The starting design was a 64-residue helical minibinder directed against elongation factor Ts from Azobacteroides pseudotrichonymphae genomovar. CFP2. All structures and outcomes described here were computed, and none was tested in an experiment.

Target sequence: MAVTKLDVQYLRKMTGAGVMDCRNALREAEGNYDKAVEVIRKKGKVIASKRESREASEGCVLASSKQGFASIVAVKCETDFVAKGEDFVDMVRKILSVTLENKPRTIEDLNDLFIDGRRICEWITERSGISGEKMELGIYEYLEAPYTVAYVHPGNKLAVIVGFNQVIVKTQVARDVAMQIAAMNPISVDKNSIPAKIVEREEKIAREKAIEQGKPEAILDRIVNGALNKYYKEYTLLLQNFVKDPKITIDDYLKGQSRDLTVIEFRRINLNME

Starting binder sequence: MDEPERLAAQIQAAETLDAWEPLAVDLMIAFQREQKRAGLGPGDYTPEQQRLIALIREAFRRLQ

The predicted pose of the binder on its target:
């Protein structure tokens, strides 16, 4: 049975496999698409198991928000070429849709959920074998809040989800906060959310510096508190100057919309080193 | 042309807020990366960085 160029191109789009693998699978399956897909999947599972010890440092991260639930999913792979492939991105989108429907509590639970009769972990294993690269479901983050928003930066390497304590009528406000987080990379929502170990370390650094500079002991606490306030200004979302209007903070912006409006929590995932 | 200058030029050429938005994000991320490499604190922008940051806001006002 003759294998056409269109048959190979169709199977490539369905499976993400290379031209020769698709051609060989169609030949083995005598032109039957369902059997050719099965041939590719079996080969992919064998190859993927041999790659388990490799590192997957690239990937695709996507995020979405629906009815007060938001999630981030990243699938890791070895090269940016694979990460940007339509088939790879479509896989991440489908996994993301499953999180919105099922709200799994752990990445392990997510891996065990089904898409089209197979577990997500099995689908990733098959894709790994087909692409020739190690793949894994590397990140699953979520949050629930009265209002949620998601931001995915072009290129699928940076995503943000944000939860607010109130429904936001003017949706641009929520998008502005998500973009502020993407751009300015705050550590926490407010100063009270910063891990105590970090505050202690910054306090120690500021105190030691002031002592080395010969500052009088009587003013050390004042100097240290000033340094901590500068740290909070730079690293907490609510105290950051708003990129679009630096005369106000993010907290000022939110309170200008509604007196009690604030951010409950956020997640920011950047697959590139910063 | 270096990355911050290229991004700033794209920001000035942007015709919509949808085009402006990701470029502004990219430029601010690029500056934070530069600050870390130089050992400078966040928010301690150089005069050239401050000039390019101002272009973000000028373009935003133009596109509103």
């Amino acid at each position: 049975m003759a294998v056409t160029k269109l048959d190979v191109q169709y199977l490539r789009k369905m499976t993400g496999a290379g031209v020769m693998d698709c051609r060989n699978a169609l030949r083995e399956a005598e032109g039957n698409y369902d059997k050719a897909v099965e041939v590719i999947r079996k080969k992919g599972k064998v190859i993927a198991s041999k790659r388990e010890s490799r590192e997957a440092s690239e990937g695709c991260v996507l995020a979405s928000s629906k009815q007060g639930f938001a999630s981030i999913v990243a699938v890791k792979c070895e090269t940016d070429f694979v990460a940007k492939g339509e088939d790879f991105v479509d896989m991440v989108r489908k996994i993301l849709s499953v999180t919105l429907e099922n709200k799994p509590r752990t990445i392990e639970d997510l891996n065990d959920l089904f898409i089209d009769g197979r577990r997500i972990c099995e689908w990733i294993t098959e894709r790994s074998g087909i692409s020739g690269e190690k793949m894994e479901l590397g990140i699953y983050e979520y949050l629930e809040a009265p209002y949620t928003v998601a931001y995915v930066h072009p290129g699928n390497k940076l995503a943000v989800i944000v939860g607010f304590n109130q429904v936001i009528v003017k949706t641009q406000v929520a998008r502005d906060v998500a973009m502020q987080i993407a751009a300015m990379n705050p550590i926490s929502v407010d100063k009270n959310s910063i891990p105590a170990k970090i505050v202690e370390r910054e306090e120690k650094i500021a105190r030691e510096k002031a002592i080395e500079q010969g500052k009088p002991e009587a003013i050390l606490d004042r100097i240290v508190n000033g340094a901590l306030n500068k740290y909070y200004k730079e690293y907490t979302l609510l105290l950051q100057n708003f990129v679009k209007d630096p005369k106000i903070t993010i907290d000022d912006y939110l309170k200008g919309q509604s007196r009690d409006l604030t951010v409950i929590e956020f997640r920011r995932i950047n697959l590139n080193m910063e | 042309m270096d990355e911050p200058e290229r991004l700033a030029a794209q920001i000035q050429a942007a015709e919509t807020l949808d085009a402006w938005e990701p470029l502004a994000v990219d430029l601010m991320i690029a500056f934070q990366r530069e600050q870390k490499r130089a050992g400078l604190g966040p928010g301690d922008y150089t005069p050239e960085q401050q000039r390019l940051i101002a272009l973000i806001r000028e373009a935003f006002r133009r596109l509103q």

The binder's second helix lay across a nonpolar patch formed by target M179, A182, A183 and M184, presenting W20, E21, V25, M28, I29 and Q32. Alongside, binder P22 met target P154, and binder D26 hydrogen-bonded to target H153. The following loop reached target K230, E234 and Y235, while the third helix rested on target K244 and P246.

## Step 1: E21S

E21S, in the second helix, left predicted affinity about the same and was not kept. Serine touched target M179 as glutamate had, suggesting that the negative charge was dispensable, although binder Q32 lost its hydrogen bond to the target A183 backbone.

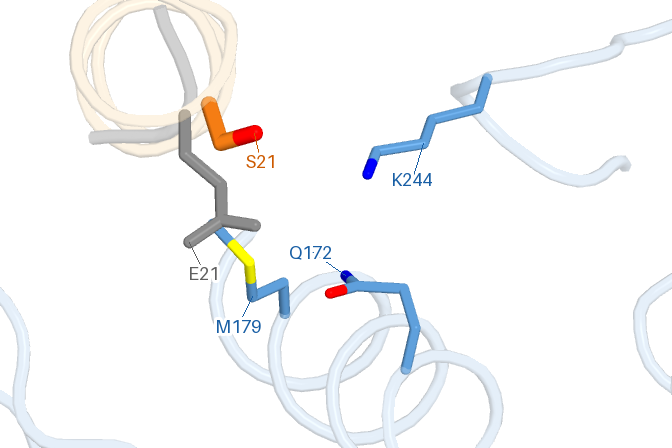
E21S, with the old side chain in gray, the new one in orange and target Q172, M179 and K244 in blue. Throughout, dashed lines are the polar contacts of just the one model drawn; the text goes by what most predictions agree on, which may be fewer bonds.

## Step 2: V25I

V25I, one turn along that helix, was predicted to strengthen binding and entered the working design. Isoleucine retained valine's contacts with target H153, M179, A182 and A183 and also reached Y151. Its extra carbon probably filled this largely nonpolar site more completely.

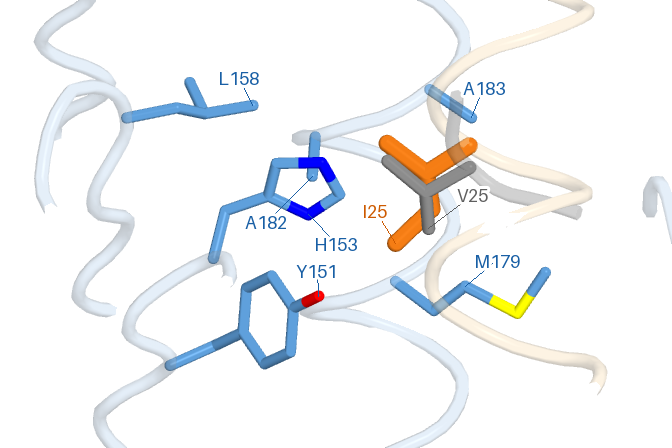
V25I among target Y151, H153, M179, A182 and A183.

## Step 3: E21M

With E21M, predicted affinity was far lower, so glutamate stayed. Methionine kept the contact with target M179 and added K244, while binder W20 lost both. The long nonpolar side chain may have competed with tryptophan for the same surface.

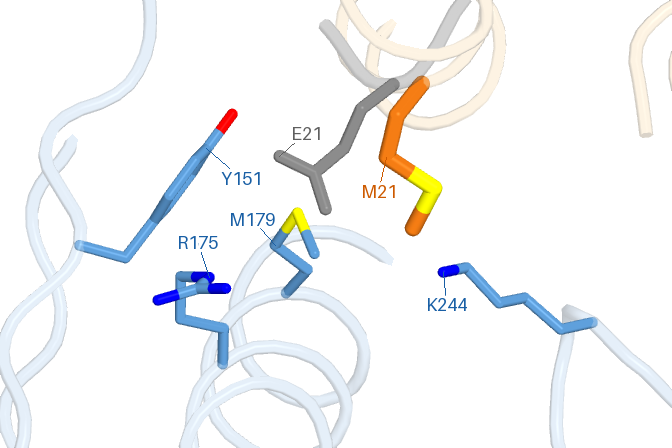
E21M near target Y151, R175, M179 and K244.

## Step 4: I25S

I25S was predicted to weaken binding greatly and was discarded. Of isoleucine's target partners, serine reached only A183. Binder W20 also left target M179, and binder Q32 left target M184. A small polar residue probably left the site underfilled, and a new salt bridge from binder E21 to target K244 did not compensate.

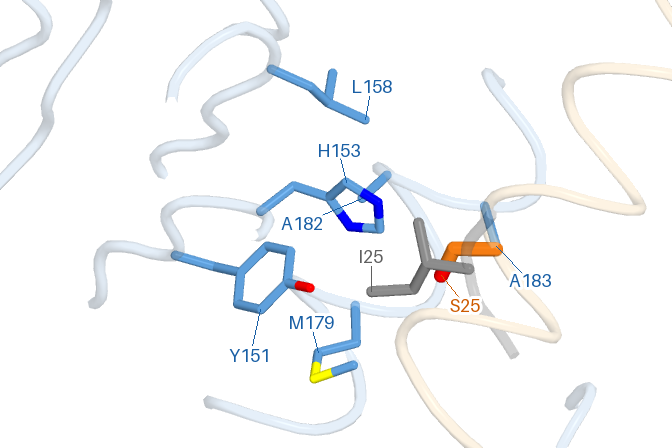
I25S with target Y151, H153, M179, A182 and A183.

## Step 5: E21Y

The E21Y variant was expected to be a much weaker binder than the working design and was dropped. Tyrosine extended beyond glutamate's partner, target M179, to K244, and binder W20 again lost M179. As with methionine, a large uncharged neighbor appeared to crowd the tryptophan.

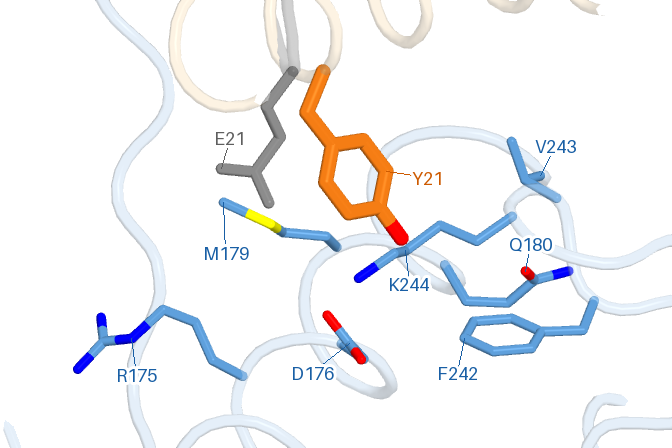
E21Y beside target residues including M179, F242, V243 and K244.

## Step 6: M28R, K36H and F60L

M28R and K36H in the second helix, with F60L in the third, were predicted to be severely damaging, and none was kept. Arginine retained methionine's contacts with target A183 and M184 but brought a charge to nonpolar surface. Histidine lost lysine's hydrogen bond to the target E274 backbone, whereas leucine still met target K244. Binder W20 and Q32 also parted from target M179 and M184, respectively. The penalty could not be assigned to one substitution.

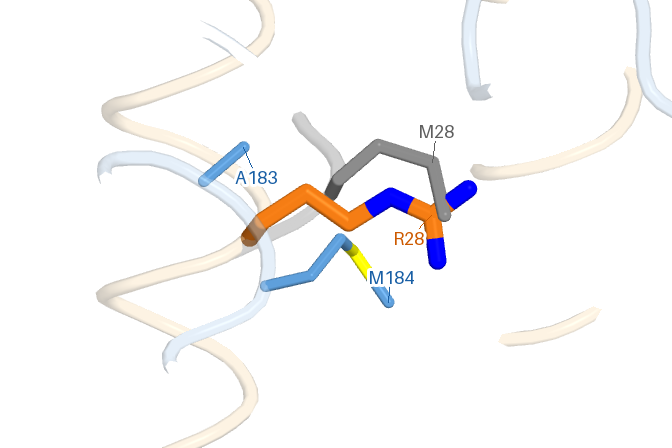
M28R against target A183 and M184.

## Step 7: I56M

Predicted affinity was higher with I56M, in the third helix, and it was carried forward. Isoleucine had made no consistent target contact, and methionine only grazed target V243. However, binder M28 now packed against V243, and binder R57 hydrogen-bonded to its backbone. The benefit may therefore have been indirect, through better seating of the surrounding residues.

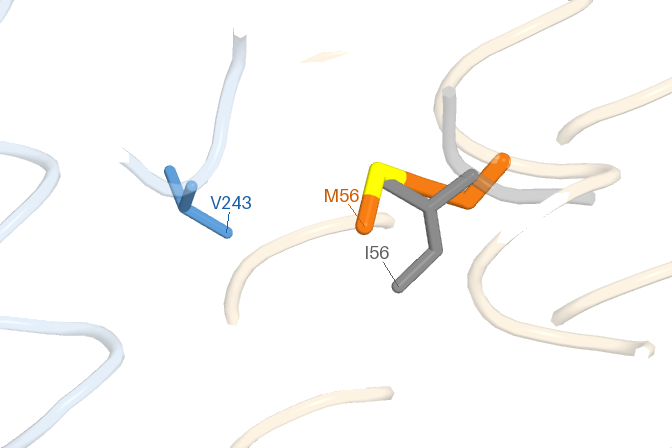
I56M next to target V243.

## Step 8: D2T, Q35N and G43M

D2T near the amino terminus, Q35N in the second helix and G43M in the following loop were together predicted to be advantageous, and all joined the working design. Positions 2 and 35 had no persistent target contact before or after. Where glycine had only brushed target E234, methionine lay against M184, E234 and Q240. This added packing was a plausible explanation, but G43M was not examined alone.

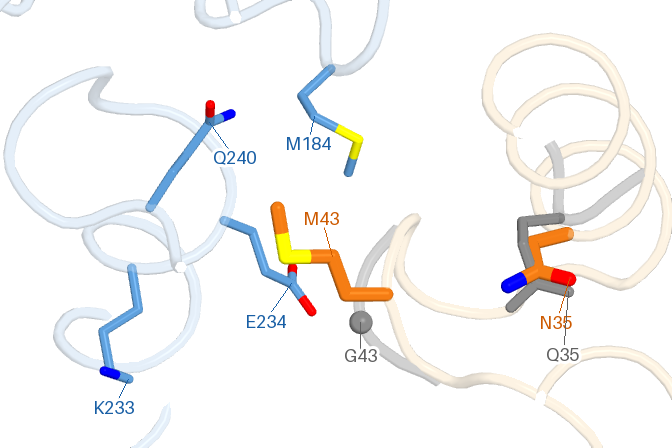
G43M and Q35N, with target M184, K233, E234 and Q240.

## Step 9: I29V

I29V, in the second helix, was predicted to be tolerated, with no gain, so isoleucine remained. By this stage it made only glancing contact with target L158, A182, A183, R268 and E274. Valine preserved all but L158, consistent with a peripheral position that could spare a carbon.

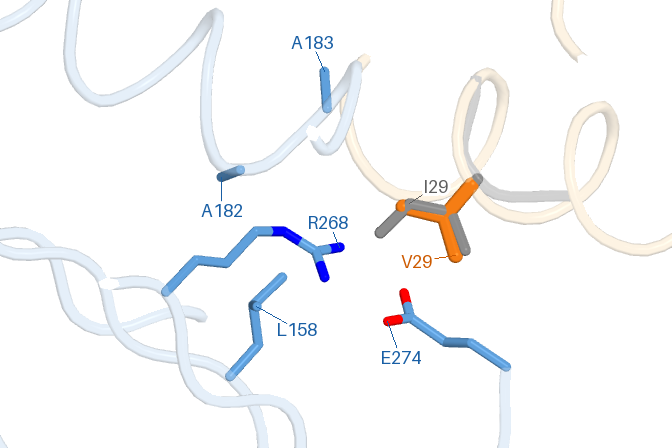
I29V near target L158, A182, A183, R268 and E274.

## Step 10: M43L

The loop substitution M43L made little difference to predicted affinity and was not adopted. Leucine kept target E234 but lost M184 and Q240, and binder M28 lost target V243. Methionine's wider reach thus seemed unnecessary, which cautioned against crediting those contacts for the gain in step 8.

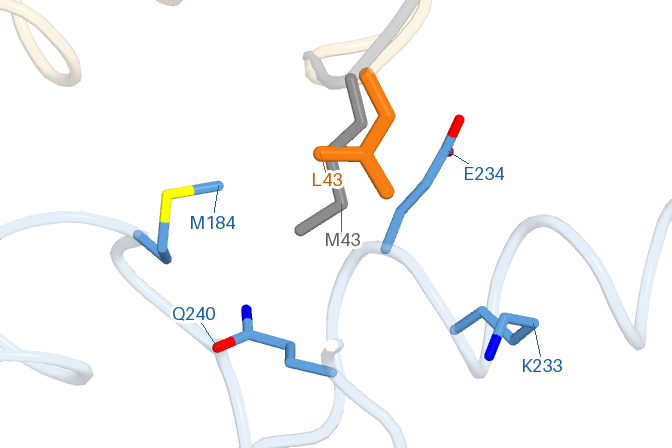
M43L with target M184, K233, E234 and Q240.

## Step 11: E21V, P22H and I25L

Combining E21V, P22H and I25L in the second helix was predicted to weaken binding sharply, and the working design stood. Valine still touched target M179, and histidine added target Y151 to proline's contact with P154. Leucine held target Y151, H153 and M179 but lost A182 and A183. Binder W20 came away from target M179 and K244, and binder M28 from target M184. Leucine's different branching or the bulkier histidine may have unseated the helix, but their effects were not separated.

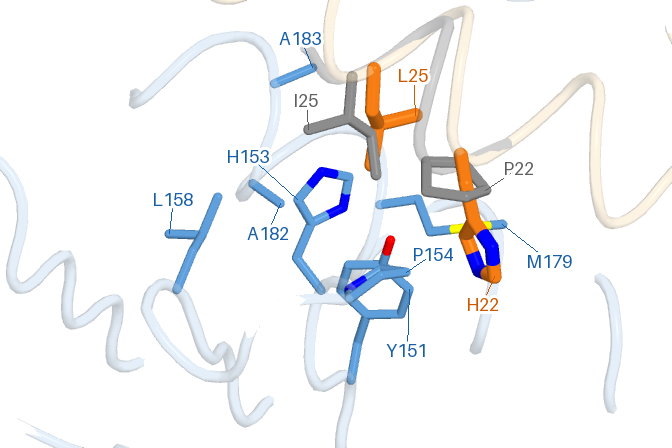
I25L and P22H, with target Y151, H153, P154, M179, A182 and A183.

## Step 12: D44T

Predicted affinity was essentially unchanged by D44T, in the loop, and aspartate was retained. Its salt bridge to target K230 gave way to a hydrogen bond from threonine, while the like-charge approach to target E234 disappeared. Lost attraction and relieved repulsion may have roughly cancelled.

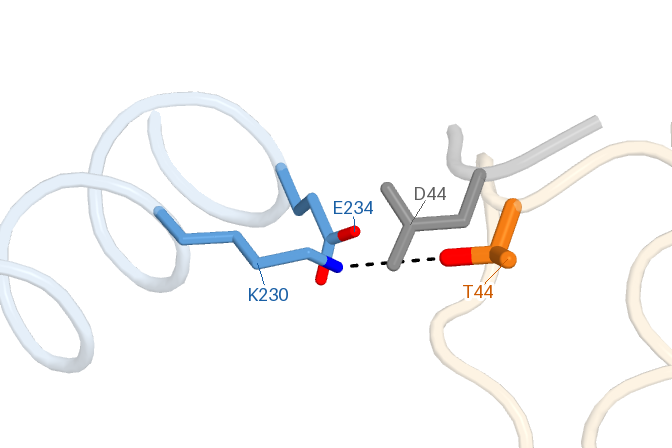
D44T beside target K230 and E234.

## Step 13: E21V

On its own, E21V was predicted to be tolerated but offered no advantage and was not kept. Valine contacted target M179 as glutamate had and left binder W20's contacts intact, although binder M28 lost target V243. This pointed to P22H, I25L or the combination of substitutions as the source of the loss in step 11.

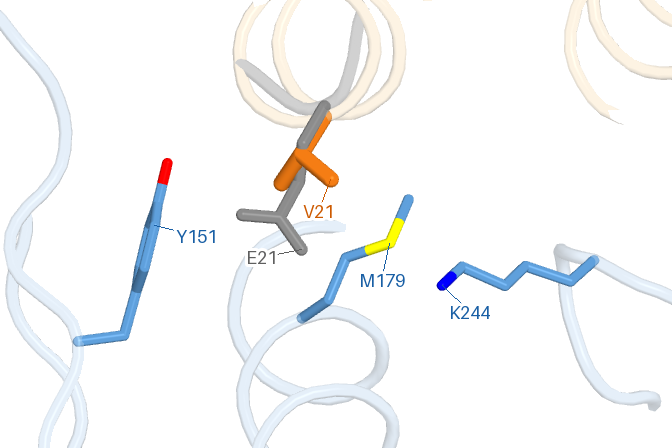
E21V near target Y151, M179 and K244.

## Step 14: W20Q, M28W and Q32I

The variant carrying W20Q, M28W and Q32I, all in the second helix, was expected to be a weaker binder and was set aside. Glutamine at 20 gave up tryptophan's contacts with target M179 and K244. Tryptophan at 28 covered target A183, M184 and V243, as methionine had. Isoleucine at 32 kept target M184 but could not hydrogen-bond to the A183 backbone. Any of these changes might have contributed, and new salt bridges from binder E21 to target R175 and K244 did not offset them.

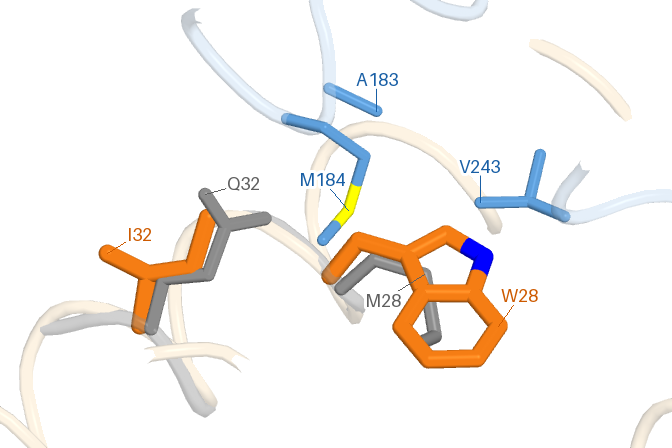
M28W and Q32I with target A183, M184 and V243, the old binder superimposed on the new pose.

## Step 15: P42T

P42T was predicted to be neutral, and proline stayed in the loop. Both residues rested against target E234 and Y235, suggesting that this contact did not require proline's rigid ring.

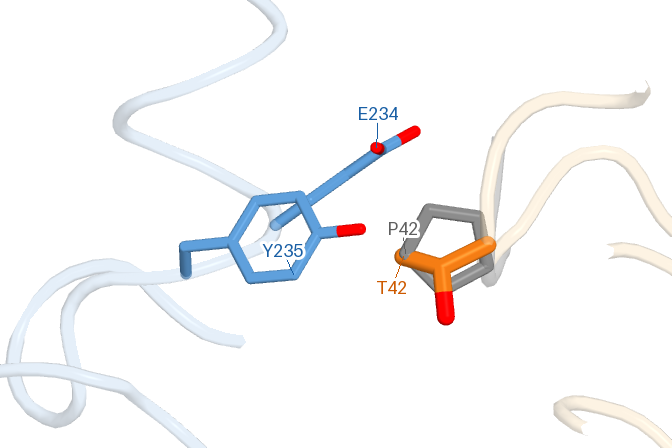
P42T against target E234 and Y235.

## Step 16: I25Q

I25Q lowered predicted affinity and was rejected. Glutamine kept target H153 and M179 and hydrogen-bonded to the M179 backbone, but lost Y151, A182 and A183. Binder W20 left target M179, and both M28's packing and Q32's hydrogen bond at target A183 were lost. The new polar bond apparently could not replace isoleucine's nonpolar fit.

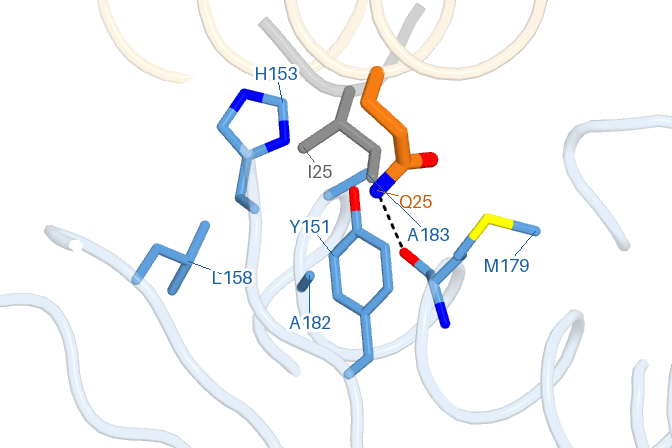
I25Q among target Y151, H153, M179, A182 and A183.

## Step 17: I25Y, D26L and Q32I

Together, I25Y, D26L and Q32I were predicted to be highly damaging and were not carried forward. Tyrosine kept target M179 and A183 but exchanged Y151, H153 and A182 for V243. Leucine at 26 and isoleucine at 32 packed against the target without the former hydrogen bonds to H153 and the A183 backbone. Binder W20, P22 and M28 lost target M179, P154 and A183, respectively, although binder E21 gained polar contacts. An oversized ring and missing hydrogen bonds were both possible causes, and neither was isolated.

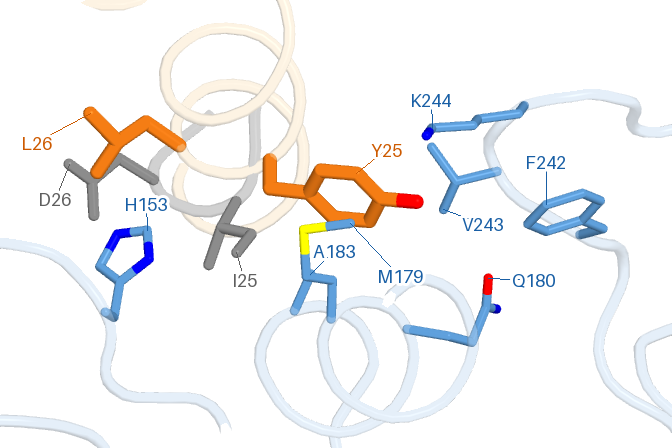
I25Y and D26L, with target residues including H153, M179, A183 and V243.

## The final design and the target's preferences

The best design was the one reached in step 8, carrying D2T, V25I, Q35N, G43M and I56M. Its predicted affinity was far higher than that of the start, and its interface was modelled with confidence.

Final binder sequence: MTEPERLAAQIQAAETLDAWEPLAIDLMIAFQRENKRAGLGPMDYTPEQQRLIALMREAFRRLQ

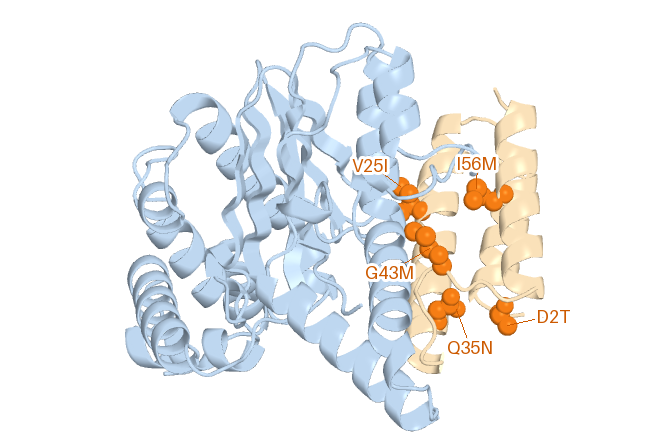
The final complex, with the target in pale blue, the binder in pale orange and side chains that differ from the start as orange spheres.

The predictions favored a helix fitted closely to the target's nonpolar surface around M179 and A183. Binder position 25 did best with isoleucine, which spanned target Y151, H153, M179, A182 and A183. Valine, glutamine and especially serine fared worse, while leucine and tyrosine appeared only in unfavorable combinations. Binder W20 lost target M179 in every step that lowered predicted affinity, suggesting that a large aromatic residue there was worth preserving. Its neighbor at 21 accepted glutamate, serine or valine, but not methionine or tyrosine.

The favored design also kept nonpolar M28 and hydrogen-bonding D26, Q32 and K36, although none was varied alone. Methionine was preferred to isoleucine at 56, near target V243, and methionine or leucine served about equally at 43. Binder positions 29, 42 and 44 tolerated the modest changes tried. Overall, the predictions argued against making position 25 small or polar, crowding W20, or trading central packing for salt bridges at the edge.